# An antibody Fv against a DUF7448 domain, swap by swap

A tyrosine projects from a loop of the target, a DUF7448 domain-containing protein from an unclassified Caudoviricetes virus, and both chains of an antibody Fv gather around it. Every structure here is a model, and every statement about binding is a prediction drawn from one.

Target: MRYDSYEHVPLDDMVNRKIVRVEKTSDRIDFHTECGKHFVMFHQQDCCESVYIDAIDGDLQQLVGGVIRYAEVNTNSDTSREYDSVTWTFYRIRSEHEFIHITWRGSSNGYYSERVSFVRVLSKEERTQRYNERGW

Starting Fv: VH: EVQLQQSGVELVRAGSSVKMSCKASGYTLTEFLLNWVKQRPGQGLEWIGYNYPEFGRTTYNEKFKGKTTLTVDKSSNTAYMQLRSLTSEDSAVYFCARVDHDITGAGMDYWGQGTTLTVSS VL: DIQMTQIPSSLSASLGDRVSISCRASQDISKKLNWYQQKPDGTIKLLIYFASNLYSGVPSRFSGSGSGTDYSLTISNLEQEDIATYFCQQVKSIPLTFGGGTKLEIK

Structure prediction before any mutation:
Amino acid sequence: MRYDSYEHVPLDDMVNRKIVRVEKTSDRIDFHTECGKHFVMFHQQDCCESVYIDAIDGDLQQLVGGVIRYAEVNTNSDTSREYDSVTWTFYRIRSEHEFIHITWRGSSNGYYSERVSFVRVLSKEERTQRYNERGW
Amino acid sequence: EVQLQQSGVELVRAGSSVKMSCKASGYTLTEFLLNWVKQRPGQGLEWIGYNYPEFGRTTYNEKFKGKTTLTVDKSSNTAYMQLRSLTSEDSAVYFCARVDHDITGAGMDYWGQGTTLTVSS
Amino acid sequence: DIQMTQIPSSLSASLGDRVSISCRASQDISKKLNWYQQKPDGTIKLLIYFASNLYSGVPSRFSGSGSGTDYSLTISNLEQEDIATYFCQQVKSIPLTFGGGTKLEIK
């Protein structure tokens, strides 16, 4: 995704919102809400790091039609080696109908990000406003 | 507004140590990689190392191992660089610089104003 | 270590000119190259990331190009505010390394 097309948001920004569509690829999950918000869980690829969805426990499509009641993220990193780093990211998301666990695995040389991002997609108007505020 | 505010000018004796600071505002320091960079007069930029607190990492350029210690204090949103066993070769301007990995190429998107260190005999 | 060779070390040009600055890596860096501007007051800003992408808010008269080992920064229609020293930086491998800089002056 273009870095100026989204903003990082807390995972709980999705709580109390009704999900109307969920889309998954090998490297991202899109959440669309009834109120018109578009959230994305993904990794912004930079170079040589490997960050991917390792497992999903539960059925993402069962979130559709439900209100998100609970959402939490936790991470665990092994940084014992200077240039050999691994990070696990664990999402827990529950609606009225389903409880989903999403596990991501990231590895790198330690300089590149192993982060899984949760973001809200910006409208064209919002992107234009942010560009104008940056200044030169 | 994202800013990195560095501590002021340092005049110190050879053989001593100094600890300089880099305070972040407008963002949470521990969520981003922070580089340290040296610039001596008439010379280019030299990478010292980084803290990446989100992932519990600190890495040094081999040339600065033993010379430097890089730390982060989450509660004050401030990073620190300590230089030890100072010599005239350590006289330089020192910058802290953030990396936002949302920007492909790991660019240093915000820089502190620099801390000038002068080492006297 | 990847060495970055930046040419020229200094450059004098007139307002409205088009100038180019060269940056060569000692080995392939696969476009993992950034350009920075350091103003006379010492302030440093990101201009170009990933060899050719304009950082948000940077004027469109700045452009970057290159691949492999050879890269360039082009400034078209020079303005007074472009008086600065320009640095390239590779981020392909640790240790991170910078070019020696190009000091731009306006006649």
């Amino acid at each position: 995704m273009r870095y100026d097309s989204y903003e990082h948001v807390p995972l709980d920004d999705m709580v109390n919102r009704k999900i109307v569509r969920v889309e998954k690829t090998s490297d991202r999950i899109d959440f669309h809400t009834e109120c018109g918000k578009h959230f994305v869980m993904f990794h912004q690829q930079d170079c040589c790091e490997s960050v991917y969805i390792d497992a999903i426990d539960g059925d993402l499509q069962q979130l559709v039609g439900g209100v998100i009641r609970y959402a939490e993220v936790n991470t665990n990193s092994d940084t014992s080696r200077e240039y050999d780093s691994v990070t696990w990211t664990f999402y827990r998301i529950r609606s009225e109908h389903e409880f989903i666990h999403i596990t991501w695995r990231g590895s790198s040389n330690g300089y590149y990000s192993e982060r899984v991002s949760f973001v809200r997609v910006l409208s064209k108007e919002e992107r234009t406003q942010r560009y104008n505020e940056r200044g030169w | 507004e994202v800013q990195l505010q560095q501590s002021g000018v340092e005049l110190v004796r050879a053989g001593s140590s100094v600890k300089m600071s880099c305070k972040a505002s407008g963002y949470t320091l521990t969520e981003f990689l922070l580089n340290w960079v040296k610039q001596r007069p008439g010379q280019g930029l030299e990478w010292i190392g980084y803290n990446y607190p989100e992932f519990g990492r600190t890495t040094y350029n081999e040339k600065f191992k033993g010379k430097t210690t890089l730390t982060v204090d989450k509660s004050s949103n401030t990073a620190y660089m300590q230089l030890r066993s100072l010599t005239s070769e350590d006289s330089a301007v020192y910058f802290c610089a953030r990396v936002d990995h949302d920007i492909t190429g790991a660019g240093m998107d915000y820089w502190g104003q620099g801390t000038t260190l002068t080492v006297s005999s | 270590d990847i060495q970055m060779t930046q040419i020229p070390s200094s450059l004098s040009a007139s307002l409205g000119d088009r100038v180019s600055i060269s940056c060569r890596a000692s080995q392939d860096i696969s476009k993992k190259l950034n350009w920075y501007q350091q103003k006379p007051d010492g302030t440093i800003k990101l201009l170009i990331y990933f060899a050719s992408n304009l950082y948000s808010g940077v004027p469109s008269r700045f452009s970057g190009s290159g691949s492999g080992t050879d890269y360039s920064l082009t400034i078209s229609n020079l303005e007074q505010e472009d008086i600065a020293t320009y640095f390239c930086q590779q981020v392909k491998s640790i240790p991170l390394t910078f070019g020696g800089g190009t000091k731009l002056e306006i006649k």

That tyrosine is target Y111, in a loop that continues through Y112, S113, E114 and R115. VH and VL are each numbered sequentially along the chain. Every step is compared with the parent, meaning the best design so far.

## 1. VL I94L

VL I94, in CDR-L3, rests against target Y83 and Y111. The swap to leucine leaves the predicted hold on the target tighter, and the variant becomes the parent.

L94 touches the same tyrosines, and moving the branch point outward may fit their rings better. Elsewhere, VL K32 and F50 gain contact with target D46, while VH loses hydrogen bonds to D46 and Y6.

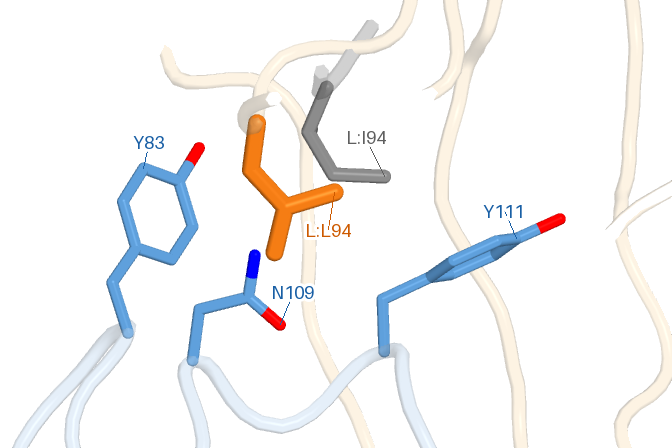
VL I94L beside target Y83, N109 and Y111, with the old side chain gray, the new one orange and target residues blue. Dashes in these pictures mark polar contacts in a single prediction; the description keeps to bonds found in a majority of the models.

## 2. VH E31D, VH I103V and VL F50S

VH E31 hydrogen-bonds through its backbone to target R115, VH I103 leans on Y3, and VL F50 lies against D46. In the presence of these swaps, predicted binding appears essentially unaffected, so the parent stays.

D31 and V103 keep the old contacts. S50 lets go of D46, but VL K32 forms a salt bridge with that aspartate, which may compensate.

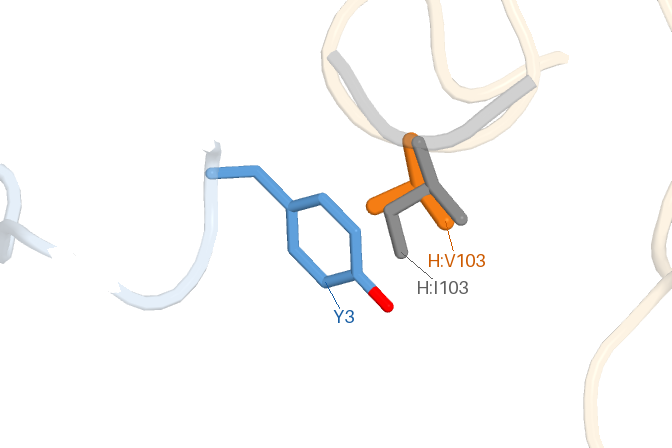
VH I103V beside target Y3.

## 3. VH E31F, VH D102E and VL K92L

VH E31 has its backbone bond to target R115, VH D102 in CDR-H3 hydrogen-bonds to H8, and VL K92 only grazes C47, C48, N109 and Y112. The modelled interaction benefits, and this variant becomes the parent.

F31 keeps the backbone bond and adds packing against target W136. E102, one methylene longer than aspartate, hydrogen-bonds to Y6, H8 and S117, lies against Q44 and forms a salt bridge with R115. L92 stays peripheral. Aromatic packing and longer polar reach are both plausible causes, but no swap is isolated.

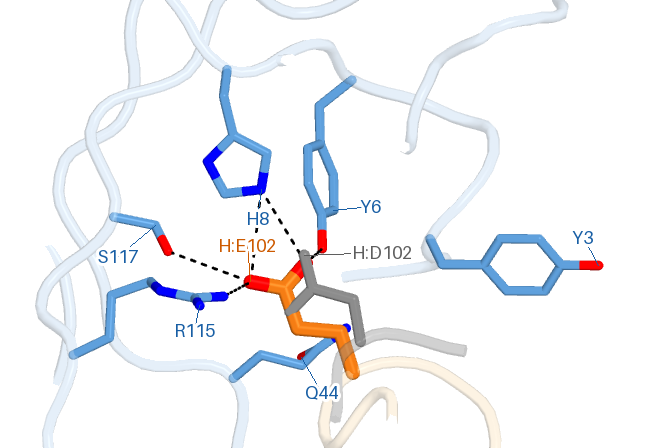
VH D102E among target Y3, Y6, H8, Q44, R115 and S117.

## 4. VH P53A, VL V91T and VL L96V

VH P53 has no lasting target contact. In CDR-L3, VL V91 bonds through its backbone to target Y112, and VL L96 flanks Y111. Under these swaps, predicted binding is worse, and the parent is kept.

A53 remains out of contact and V96 still meets Y111. T91 adds packing on Y111 and a hydrogen bond to Y112. Meanwhile VH Y50 loses its bond to the Y111 backbone, and VH Y52 and F55 leave S113. The step alone cannot say which swap is responsible.

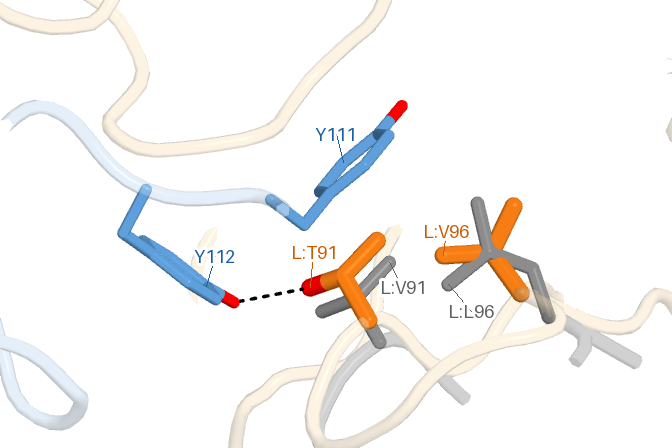
VL V91T and L96V beside target Y111 and Y112.

## 5. VH L33M

VH L33, in CDR-H1, sits against target Y111. Methionine leaves the computed hold about as it was, and is not carried forward.

M33 covers the same ring, suggesting that either nonpolar side chain serves. VH N35 and Y50 lose hydrogen bonds to Y111, while VH A106 gains one there and VH Y52 gains one to S113.

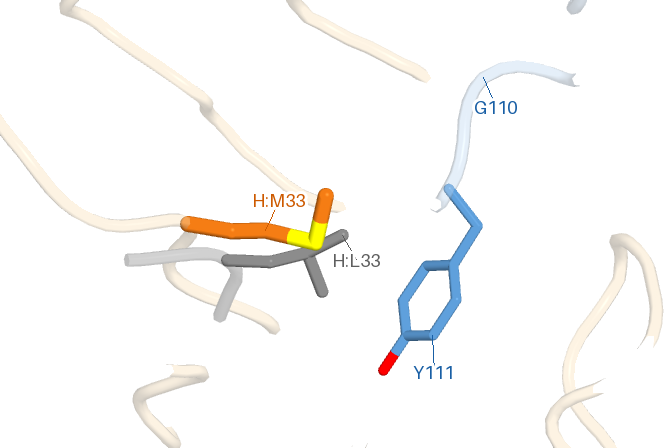
VH L33M beside target G110 and Y111.

## 6. VH L33M, VH P53A and VL L96V

VH L33 and VL L96 both border target Y111, while VH P53 makes no regular contact. With all three replaced, modelled binding appears about the same, and the parent stands.

M33 and V96 both maintain contact with Y111, and VH W47 joins them. Since P53A and L96V are tolerated here, suspicion for step 4 shifts toward VL V91T.

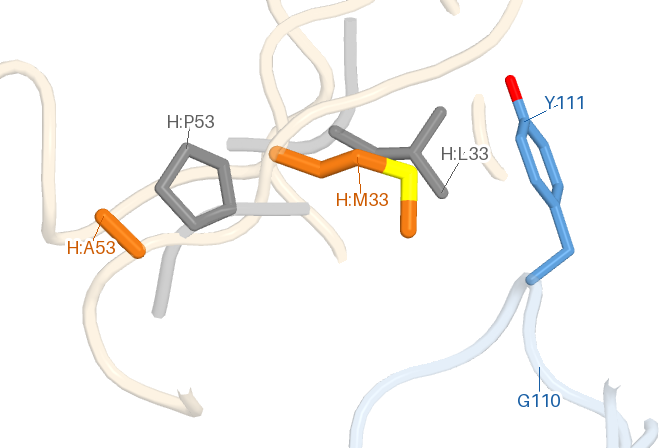
VH L33M and P53A, with target G110 and Y111.

## 7. VH Y50Q, VH G56H and VH E102N

VH Y50, in CDR-H2, presses on target Y111 and hydrogen-bonds to the backbone of G110 and Y111. VH G56 brushes T79, and VH E102 holds its polar network around H8 and R115. The predicted interaction suffers greatly, and the variant is dropped.

The Fv shifts on the target. Q50 keeps only the G110 bond, H56 finds no stable partner, and the shorter, neutral N102 merely touches H8. Losing the aromatic ring and the carboxylate probably costs most, though their shares cannot be separated.

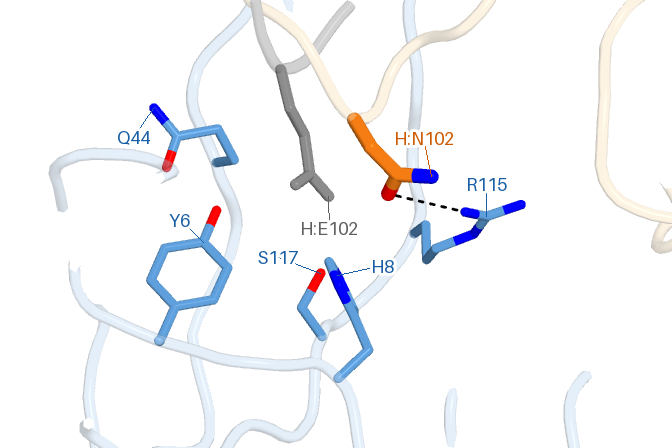
VH E102N among target Y6, H8, Q44, R115 and S117.

## 8. VH N35E, VH D100E and VL F50M

VH N35 hydrogen-bonds to target Y111, VH D100 forms a salt bridge with the helix residue R134, and VL F50 lies against D46. Under these swaps, computed binding is far worse, so the parent remains.

E35 still bonds to Y111 but brings a charge into largely nonpolar surroundings, where shedding water is likely costly. E100 loses R134, and M50 hardly reaches D46. Any of these may contribute. Lengthening an aspartate, which extends the contacts at VH 102, here accompanies a broken salt bridge.

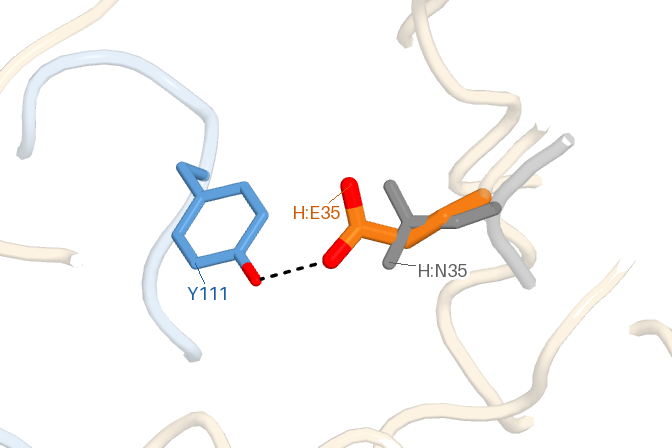
VH N35E beside target Y111.

## 9. VL V91T

VL V91 meets target Y112 through a backbone hydrogen bond. Threonine on its own leaves the predicted hold looser, and valine is retained.

T91 again adds a hydrogen bond to Y112 and contact with Y111. The losses at VH Y50, Y52 and F55 recur, but they also occur in the neutral step 6, so the contacts do not explain the outcome. Perhaps the new bond fails to repay the cost of burying a hydroxyl.

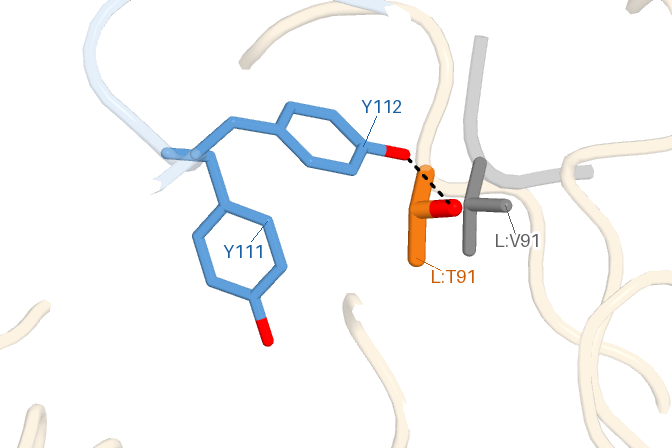
VL V91T beside target Y111 and Y112.

## 10. VH Y52D, VH F55Y and VH H101R

VH Y52 touches target S113, and VH F55 spans T87, S113, E114 and R115. VH H101 lies against D46, Y112 and S113 and bonds to the Y111 backbone. In the presence of these swaps, predicted binding appears sharply diminished, and they are discarded.

The model cannot place this variant reliably, so no new contacts can be read. Changing charge and shape at several points along one target loop may be more than the fit tolerates.

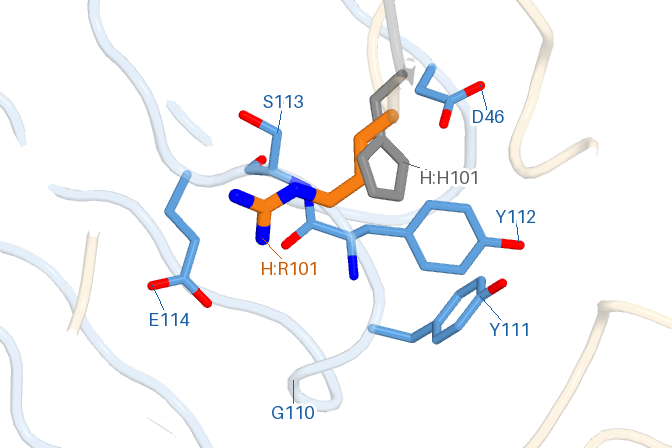
VH H101R, laid onto the parent's pose, near target D46, Y111, Y112 and S113.

## 11. VH N35V, VH R57Y and VH A106Q

VH N35 bonds to target Y111, and VH A106 nestles against Y111 and Y112. VH R57 touches T79, hydrogen-bonds to S85 and the backbone of G110 and Y112, and pairs with E114. The modelled interaction suffers badly, and the parent is unchanged.

Again no trustworthy pose emerges. On chemical grounds, valine lacks asparagine's hydrogen-bonding side chain, tyrosine cannot replace arginine's charge, and glutamine may crowd a space that suits alanine.

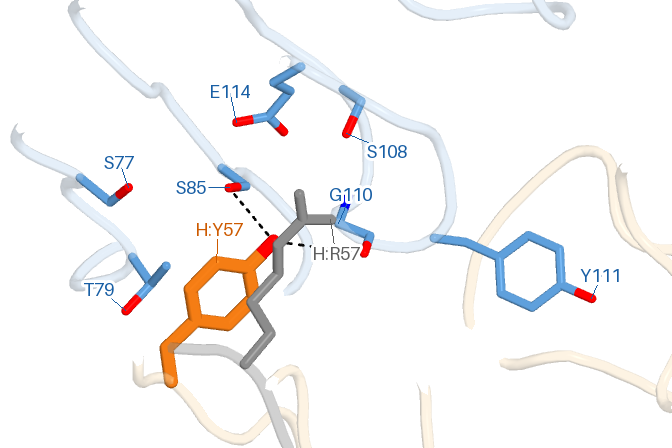
VH R57Y near target T79, S85, G110 and E114.

## 12. VH F55A

VH F55, in CDR-H2, spreads its ring over target T87, S113, E114 and R115. Under the swap to alanine, predicted binding is far worse, and phenylalanine stays.

A55 loses that whole patch and only skims T79, while VH F31 loses its backbone bond to R115. This single swap suggests that a broad nonpolar face matters even against polar residues, whose side chains offer carbon surface to cover.

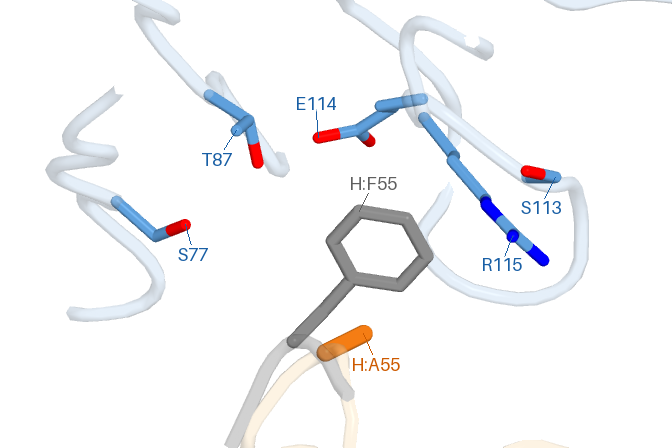
VH F55A near target T87, S113, E114 and R115.

## 13. VL K32L

VL K32, in CDR-L1, rests against target C47. Leucine leaves the computed hold looser, and is not adopted.

L32 still touches C47, but VH H101 and VL F50 both lose contact with D46. Lysine reaches that aspartate in some earlier models, so its positive charge may help even without a fixed salt bridge.

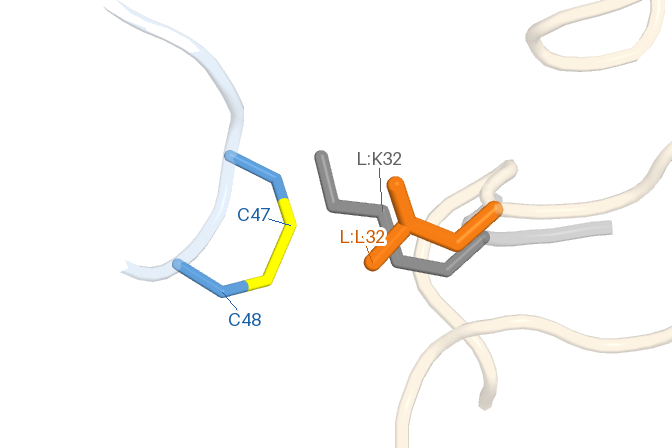
VL K32L beside target C47 and C48.

## 14. VH G26N, VH Y50E and VH R98L

VH G26 has no settled target contact, VH Y50 engages G110 and Y111, and VH R98 lies at the fringe of R134. In the presence of these swaps, modelled binding appears greatly diminished, and the parent is kept.

The variant's placement is too uncertain to interpret. As in step 7, the ring of Y50 is gone, a plausible cause. The other swaps could also disturb the shapes of the VH loops.

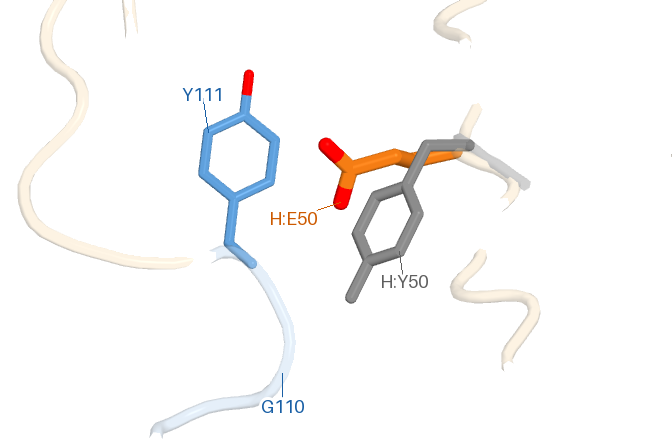
VH Y50E, laid onto the parent's pose, beside target G110 and Y111.

## The resulting design

The best design is that of step 3, carrying VH E31F, VH D102E, VL K92L and VL I94L. Its predicted binding is far better than the start's, and its interface is modelled with moderate confidence.

Final Fv: VH: EVQLQQSGVELVRAGSSVKMSCKASGYTLTFFLLNWVKQRPGQGLEWIGYNYPEFGRTTYNEKFKGKTTLTVDKSSNTAYMQLRSLTSEDSAVYFCARVDHEITGAGMDYWGQGTTLTVSS VL: DIQMTQIPSSLSASLGDRVSISCRASQDISKKLNWYQQKPDGTIKLLIYFASNLYSGVPSRFSGSGSGTDYSLTISNLEQEDIATYFCQQVLSLPLTFGGGTKLEIK

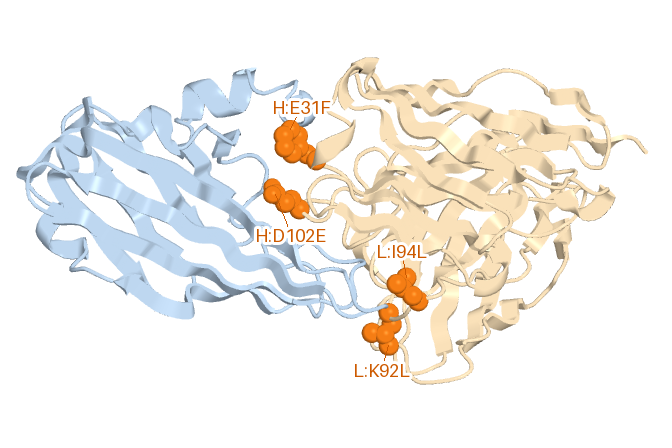
The final complex, with the target pale blue, the binder pale orange and side chains that differ from the start as orange spheres.

## What this target wants

The predictions favor a mostly nonpolar enclosure for target Y111: leucine at VL 94, leucine or methionine at VH 33, and leucine or valine at VL 96. Single swaps also support phenylalanine at VH 55, valine at VL 91 and lysine at VL 32.

Combined swaps give less certain support to VH F31 against target W136, VH E102 reaching H8 and R115, VH D100 paired with R134, and VH R57 paired with E114. They also favor keeping VH N35, Y50, Y52, H101 and A106 along the Y111 loop.

The models argue against stripping aromatic rings from CDR-H2, adding charge beside Y111, removing the positive charge near D46, or placing a hydroxyl at VL 91 for the sake of an extra hydrogen bond.